Interviewer: The target is a DUF3426 domain-containing protein from Acinetobacter lwoffii: MVYVALQVLLCPVTPQLNIDLQKINELAYLNVNNLSKSHAKITEVIVLDDKNNQLMKKDFVQYILSGNKIKFELGELKENGDLKLKIKVEDHEGYLEFPVKA

The starting antibody Fv, with heavy (HC) and light (LC) chains each numbered sequentially, is: VH: QVQLKESGPGLVQPSQTLSLTCTVSGFSLTNFNVNWVRQATGRGLEWMGGVSKKGGTDYNSALKSRLTITRDTSKSQVFLKMHSLQSEDTATYYCARAWVFEYNKGTYFWAWGQGTTVTVSS VL: DIQMTQSPASLSASLGETVTIECRASEDINILLAWYQQKPGKSPQLLIYNTYQLATGVPSRFSGSGSGTQYSLKINSLQSEDVASYFCQHGKNLPLTFGGGTKLELK

A model of the two together, with the target as the first chain:
Amino acid sequence: MVYVALQVLLCPVTPQLNIDLQKINELAYLNVNNLSKSHAKITEVIVLDDKNNQLMKKDFVQYILSGNKIKFELGELKENGDLKLKIKVEDHEGYLEFPVKA
Amino acid sequence: QVQLKESGPGLVQPSQTLSLTCTVSGFSLTNFNVNWVRQATGRGLEWMGGVSKKGGTDYNSALKSRLTITRDTSKSQVFLKMHSLQSEDTATYYCARAWVFEYNKGTYFWAWGQGTTVTVSS
Amino acid sequence: DIQMTQSPASLSASLGETVTIECRASEDINILLAWYQQKPGKSPQLLIYNTYQLATGVPSRFSGSGSGTQYSLKINSLQSEDVASYFCQHGKNLPLTFGGGTKLELK
Repeated sequence: MVYVALQVLLCPVTPQLNIDLQKINELAYLNVNNLSKSHAKITEVIVLDDKNNQLMKKDFVQYILSGNKIKFELGELKENGDLKLKIKVEDHEGYLEFPVKA
Repeated sequence: QVQLKESGPGLVQPSQTLSLTCTVSGFSLTNFNVNWVRQATGRGLEWMGGVSKKGGTDYNSALKSRLTITRDTSKSQVFLKMHSLQSEDTATYYCARAWVFEYNKGTYFWAWGQGTTVTVSS
Repeated sequence: DIQMTQSPASLSASLGETVTIECRASEDINILLAWYQQKPGKSPQLLIYNTYQLATGVPSRFSGSGSGTQYSLKINSLQSEDVASYFCQHGKNLPLTFGGGTKLELK
């Protein structure tokens, strides 16, 4: 008897998030709109420049209910121009990646 | 700021070879993929091919037999060479930047040049 | 190759109206779809990627939806600067292919 894959056929669903970076003076905020029908739990945000140098990394827990928008502070970000966000969402493999402008 | 600019001849004759240059600024070719997309007047967009940040190339199979894409990273230039031009190759030619993500699957064009119009006429 | 079919080919609407443009893929593209706006005489510009995500600087009156083979671009409260041609593009695999475009005009 061999039970290798028990079970539940899981199709990972890409979270449907609409994300924008807003910077006021040198303080960065993340605007997130959860377009999914389920909660999204963001656990990590990394900000990178266009050469993939890490400018900021924030570990935290932020729940976003289905259909809700949130805005939360990331911290001081001096860099301008084209940047990349990498966002970890619980139960999603890997990072979601978003090009943004600061 | 990110910019791409196409340059080349505006008029070429049938059977000749097209040579276009895409000059980029505001980013390094070693960090992004650059592709060529063309648009005939009043028609849709056609992906032609591209060169990756690591220098590999991919081509639309319909064009592969006559199309070569190369680059010079030290000059921030990407080149398109296409042989055996015909009237249906009359189009506006764009170079466009694709961003390379480790974890995203989709390929999309995040920045476009202004385009250069090429007319193939005898 | 994946074929992208856009409808309608042209569309007229008044300021303030909501318009919807449809895009159908010949096979499942797993939300890997972008929308581009091309204003007259200009190059295309990315509006939406991965079906739902607005590119930086794109107004929130633009939205995308869909899954599988069926996708839509919606423009709420149409503005005069929205006069353009709109193209969908799948990003799933090579060759990348585009819809035939939708020309949007004001009434």

Designer: Every structure and effect on binding here is a model's prediction, not a measurement.

Interviewer: What does HC F101->D/HC Y103->K/LC Y49->V do?

Designer: Predicted affinity decreases sharply. Originally, HC F101 in CDR-H3 and framework residue LC Y49 both rest against target P99, while HC Y103 lies along target K86, G94, Y95 and E97. With all three rings gone, the model finds no reliable pose, and no single change can be blamed.

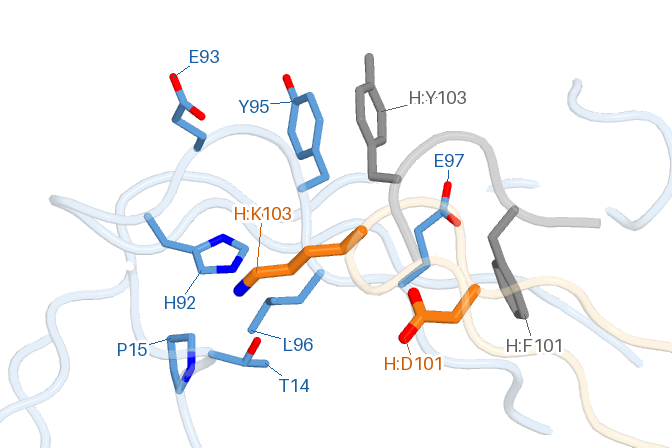
HC Y103->K and HC F101->D, overlaid on the earlier pose near target H92, Y95 and E97, with old side chains gray, new ones orange and target residues blue. Only one of the repeated predictions is pictured each time, with dashes for its possible hydrogen bonds; only those that persist from model to model count as bonds in the text.

Interviewer: And HC F101->Q/LC I31->K/LC Y52->S?

Designer: This variant scores far below the starting design. It replaces the ring against target E97 and P99, the CDR-L1 isoleucine touching target T14, and the CDR-L2 tyrosine hydrogen-bonded to target Q16. Losing so much nonpolar surface may be the cause, but the new pose is too uncertain to tell.

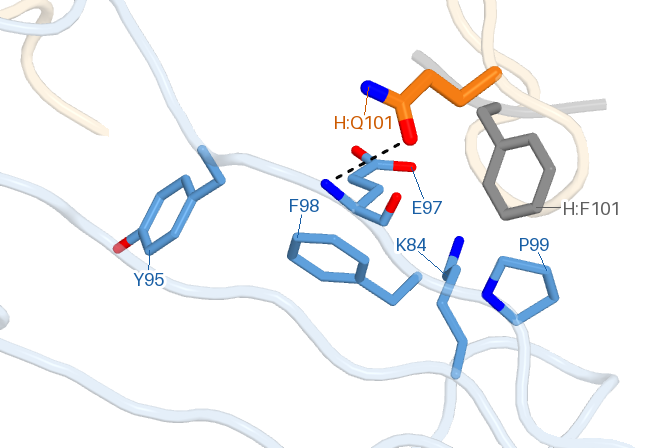
HC F101->Q, with target K84, E97 and P99.

Interviewer: What about LC Y52->I alone?

Designer: It is predicted to impair binding. The tyrosine both leans on target Q16 and hydrogen-bonds to it. Isoleucine has no hydroxyl and branches close to the backbone, so it may fit poorly, though no dependable pose confirms that.

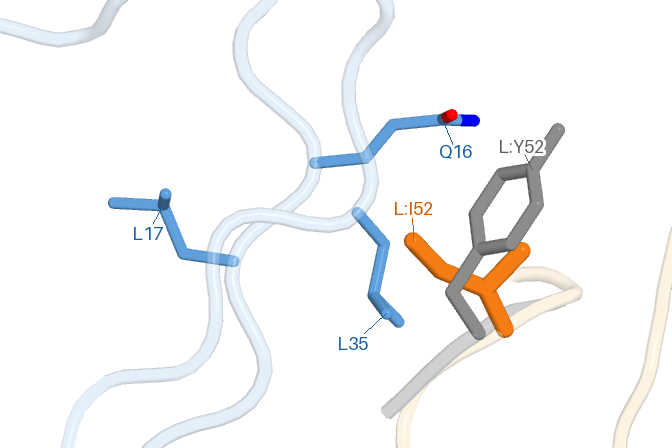
LC Y52->I, with target Q16, L17 and L35.

Interviewer: How does HC F32->D, in CDR-H1, fare?

Designer: The modelled interface deteriorates. The phenylalanine lies against target D50, and aspartate would put one negative charge near another. Repulsion is plausible, although the variant's placement is uncertain.

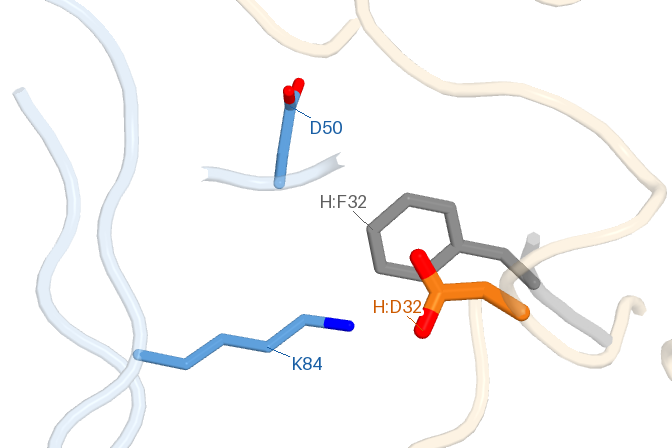
HC F32->D, with target D50 and K84.

Interviewer: What happens with HC Y103->E?

Designer: Predicted affinity increases, and this becomes the incumbent. The glutamate trades the tyrosine's broad packing for a hydrogen bond to target H92. Nearby, HC W99 gains a hydrogen bond to target E97, and HC E102 a salt bridge to target K84. LC I31 loses target T14, and LC Y52 its hydrogen bond to target Q16, so the benefit may come from a resettling that favors CDR-H3.

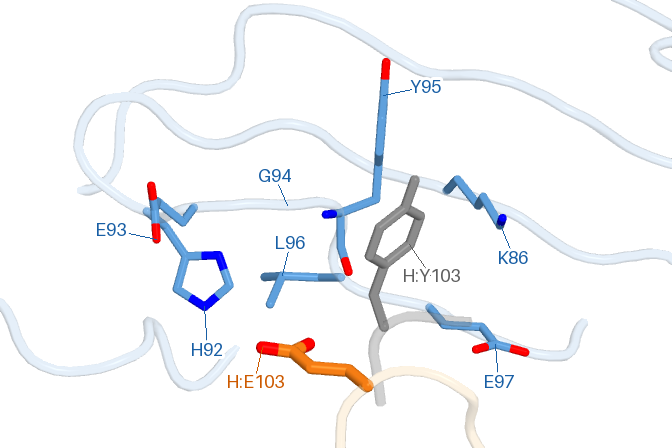
HC Y103->E, with target K86, H92, G94 and E97.

Interviewer: On that background, what does LC Y52->L do?

Designer: It scores level with the incumbent, so the tyrosine stays. In this background the tyrosine only packs against target Q16, and leucine does the same, which suggests that the contact needs no ring.

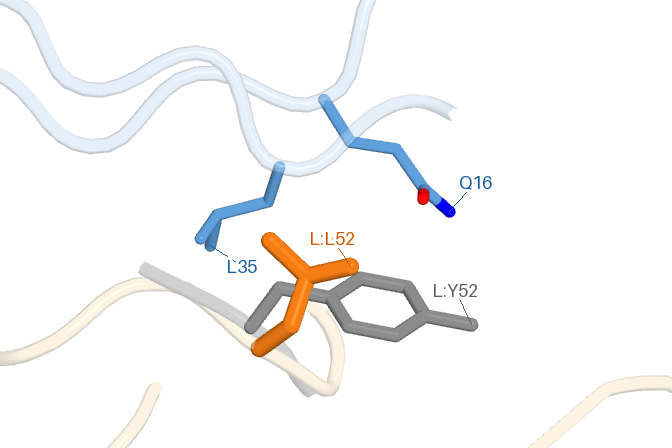
LC Y52->L, with target Q16 and L35.

Interviewer: And HC F27->M/HC F32->L/HC F101->A?

Designer: The modelled interface deteriorates badly, leaving no trustworthy pose. In the incumbent, HC F27 grazes target D50, HC F32 presses against it, and HC F101 covers target E97 and P99. The replacements are all nonpolar but smaller, so lost bulk is a possible explanation.

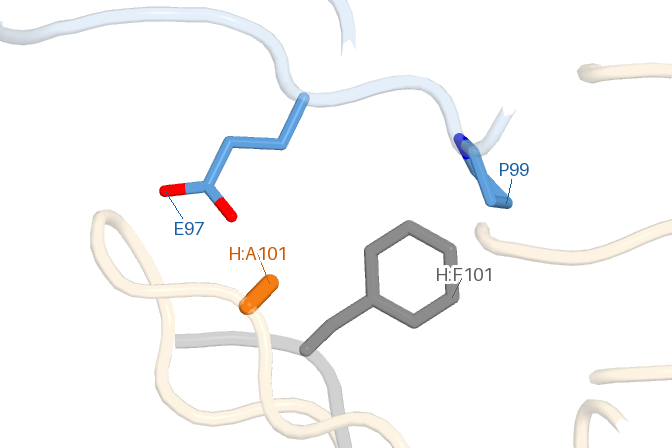
HC F101->A, with target E97 and P99.

Interviewer: What comes of HC N31->Y, in CDR-H1?

Designer: It is predicted to improve binding and is carried forward with HC E103. The asparagine only brushes target D50 and K51, whereas tyrosine packs against K51. A flat ring probably suits the lysine's long hydrocarbon stem.

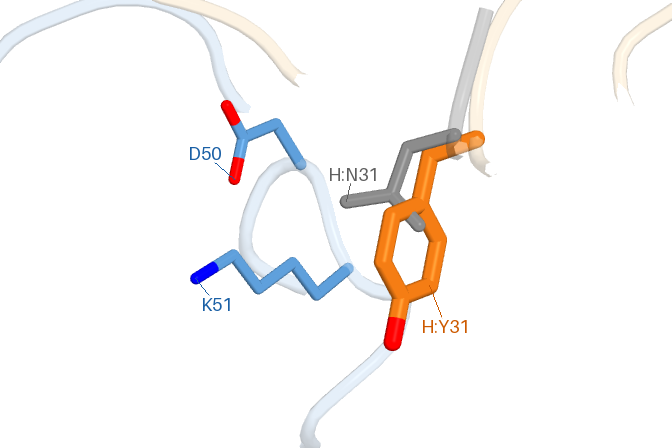
HC N31->Y, with target D50 and K51.

Interviewer: How about HC G106->K/LC Y52->I/LC A55->E?

Designer: Predicted affinity decreases steeply. Neither HC G106 in CDR-H3 nor LC A55 in CDR-L2 has a lasting target contact beforehand, while LC Y52 rests on target Q16. The isoleucine has already fared poorly alone, and losing glycine could strain the loop, but without a credible pose the causes stay entangled.

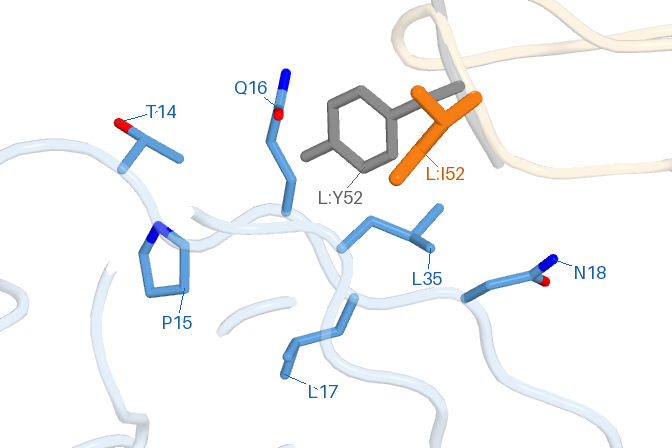
LC Y52->I, with target Q16, N18 and L35.

Interviewer: And HC K53->S/LC I31->L/LC A55->E?

Designer: This variant scores above the incumbent, and all three changes are kept. HC position 53 in CDR-H2 and LC position 31 have no persistent target contact before or after, and LC E55 just reaches target P99. Elsewhere, HC W99 gains packing with target D50, D82 and L83. The benefit looks indirect and cannot be assigned to one change.

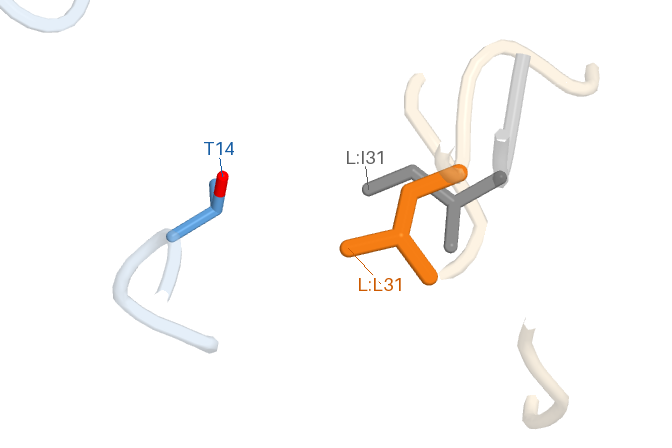
LC I31->L, with target T14.

Interviewer: What does HC E102->M/LC Y49->E/LC Y52->F give?

Designer: It is predicted to impair binding severely. In the incumbent, HC E102 forms a salt bridge with target K86, LC Y49 sits against target P99, and LC Y52 again hydrogen-bonds to target Q16. The variant removes that charge and that hydroxyl and swaps the ring beside the proline for an acid. Any of these could matter, as no convincing pose emerges.

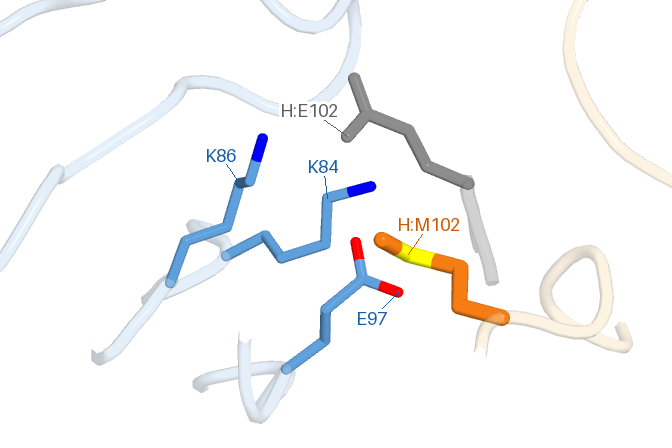
HC E102->M, overlaid on the earlier pose, with target K84, K86 and E97.

Interviewer: What about HC Y31->D/HC F32->Y/HC E103->D?

Designer: It scores well below the incumbent. HC D31 replaces packing on target K51 with a salt bridge, and HC Y32 adds a hydrogen bond to target D50. However, HC D103 sits near the like-charged target E97, where the glutamate rested on target G94. HC W99 also loses target D50, and HC F101 loses target K84. The new polar bonds apparently do not compensate.

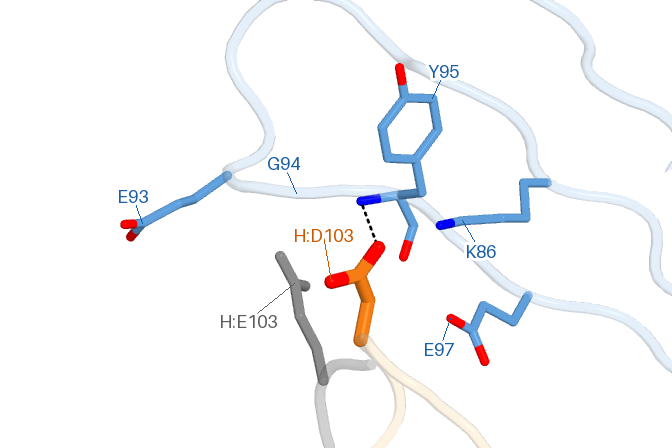
HC E103->D, with target K86, G94 and E97.

Interviewer: And HC F101->M by itself?

Designer: Predicted affinity is essentially unchanged, and the phenylalanine stays. Methionine gives up target K84 but keeps the packing on target E97 and P99. A sizeable nonpolar side chain seems sufficient here.

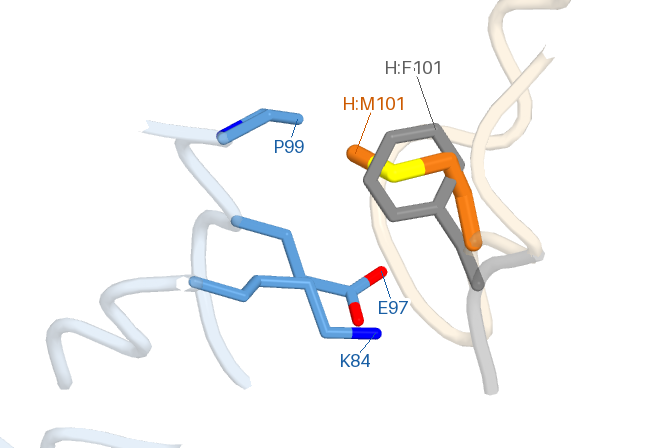
HC F101->M, with target K84, E97 and P99.

Interviewer: How does HC K105->N, in CDR-H3, turn out?

Designer: The modelled interface deteriorates markedly. The lysine only skims target H92 and Y95, while asparagine hydrogen-bonds to target E97. Yet HC W99 loses target D50 and HC F101 loses target K84, so the new bond may draw the loop out of its better position.

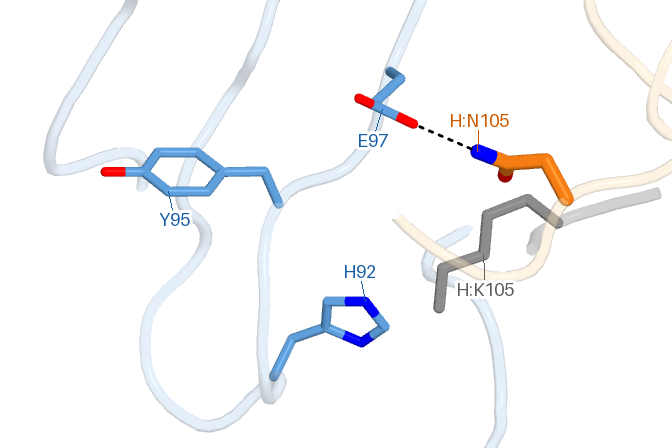
HC K105->N, with target H92, Y95 and E97.

Interviewer: What does HC Y31->I do?

Designer: Predicted affinity decreases greatly. Isoleucine still packs against target K51, so the contacts alone don't explain it. The broad ring may cover the lysine better than a branched chain can.

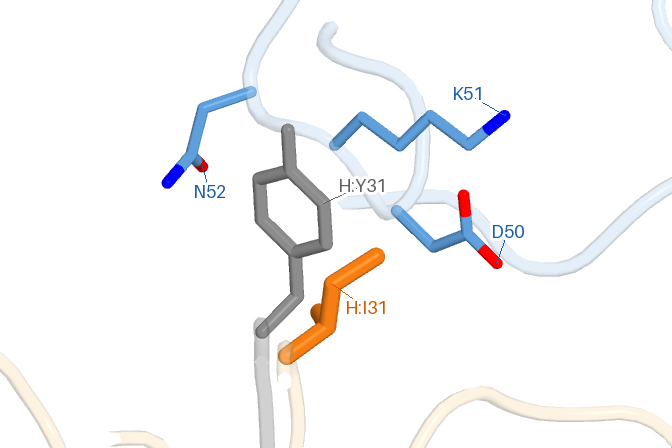
HC Y31->I, with target D50, K51 and N52.

Interviewer: And HC F27->V, in CDR-H1?

Designer: The variant falls far below the incumbent. Either residue makes only glancing contact with target D50, but with valine, HC F32 loses D50 and HC W99 loses both D50 and target D82. HC W110 gains packing on target K101 and LC E55 a salt bridge to it, without making up the deficit. The phenylalanine probably supports its neighbors from behind.

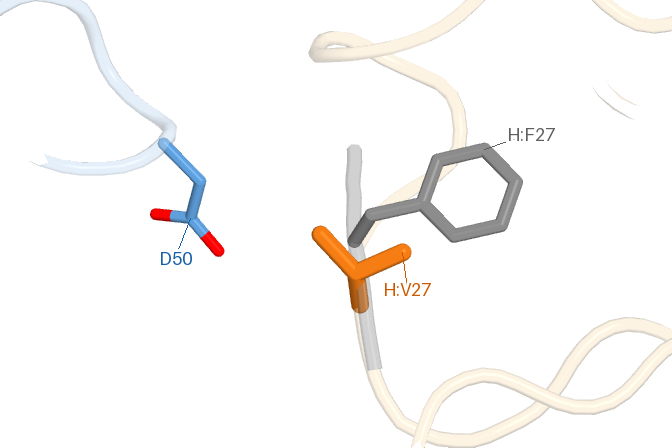
HC F27->V, with target D50.

Interviewer: What about HC Y31->D alone?

Designer: It is predicted to impair binding heavily. Aspartate forms a salt bridge with target K51, but gives up the ring's packing and lies close to target D50, whose negative charge may offset the attraction. This change alone could account for the earlier failure of the variant containing it.

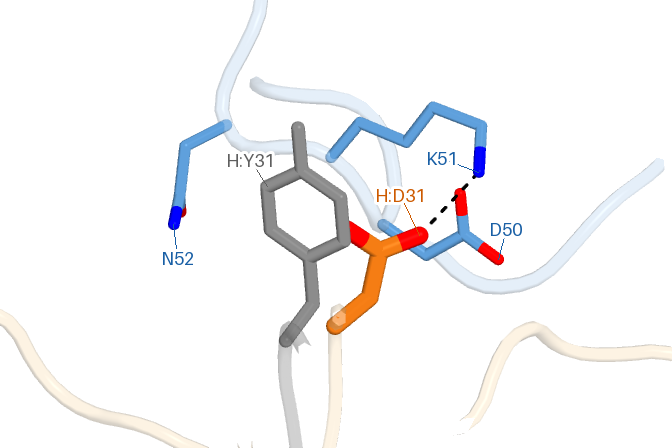
HC Y31->D, with target D50, K51 and N52.

Interviewer: Which design comes out best overall?

Designer: The one carrying HC N31->Y/HC K53->S/HC Y103->E/LC I31->L/LC A55->E. It scores far above the start, with a confidently modelled interface: VH: QVQLKESGPGLVQPSQTLSLTCTVSGFSLTYFNVNWVRQATGRGLEWMGGVSSKGGTDYNSALKSRLTITRDTSKSQVFLKMHSLQSEDTATYYCARAWVFEENKGTYFWAWGQGTTVTVSS VL: DIQMTQSPASLSASLGETVTIECRASEDINLLLAWYQQKPGKSPQLLIYNTYQLETGVPSRFSGSGSGTQYSLKINSLQSEDVASYFCQHGKNLPLTFGGGTKLELK

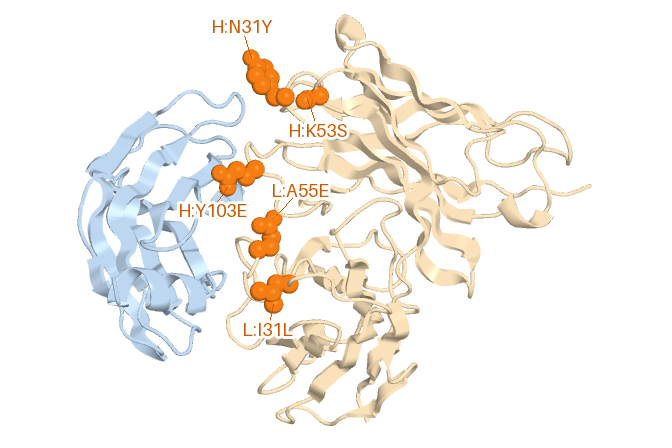
The final complex, with the target pale blue, the binder pale orange and the changed side chains as orange spheres.

Interviewer: What does this target want from a binder?

Designer: The predictions favor a nonpolar center on the target's strands. HC W99 spans target D50, D82, L83, K84 and P99, and HC F101, HC W110 and LC Y49 also gather around P99. HC position 101 accepts phenylalanine or methionine. Around that center, HC R97 pairs with target D82 and HC E102 with target K86, and glutamate beats tyrosine at HC position 103.

At the target's D50 and K51 loop, they favor rings: tyrosine at HC position 31 and phenylalanine at HC position 32, backed by HC F27. On the light chain, LC Y52 meets target Q16, with leucine tolerated in one background. LC Q53 and LC L54 hydrogen-bond to target N18, and LC T56 to the backbone of target K101.

They disfavor acids beside target D50, isoleucine at HC position 31 or LC position 52, asparagine in place of HC K105, and removing several rings at once. Extra hydrogen bonds or salt bridges repeatedly fail to pay off when the packing of HC W99 shrinks.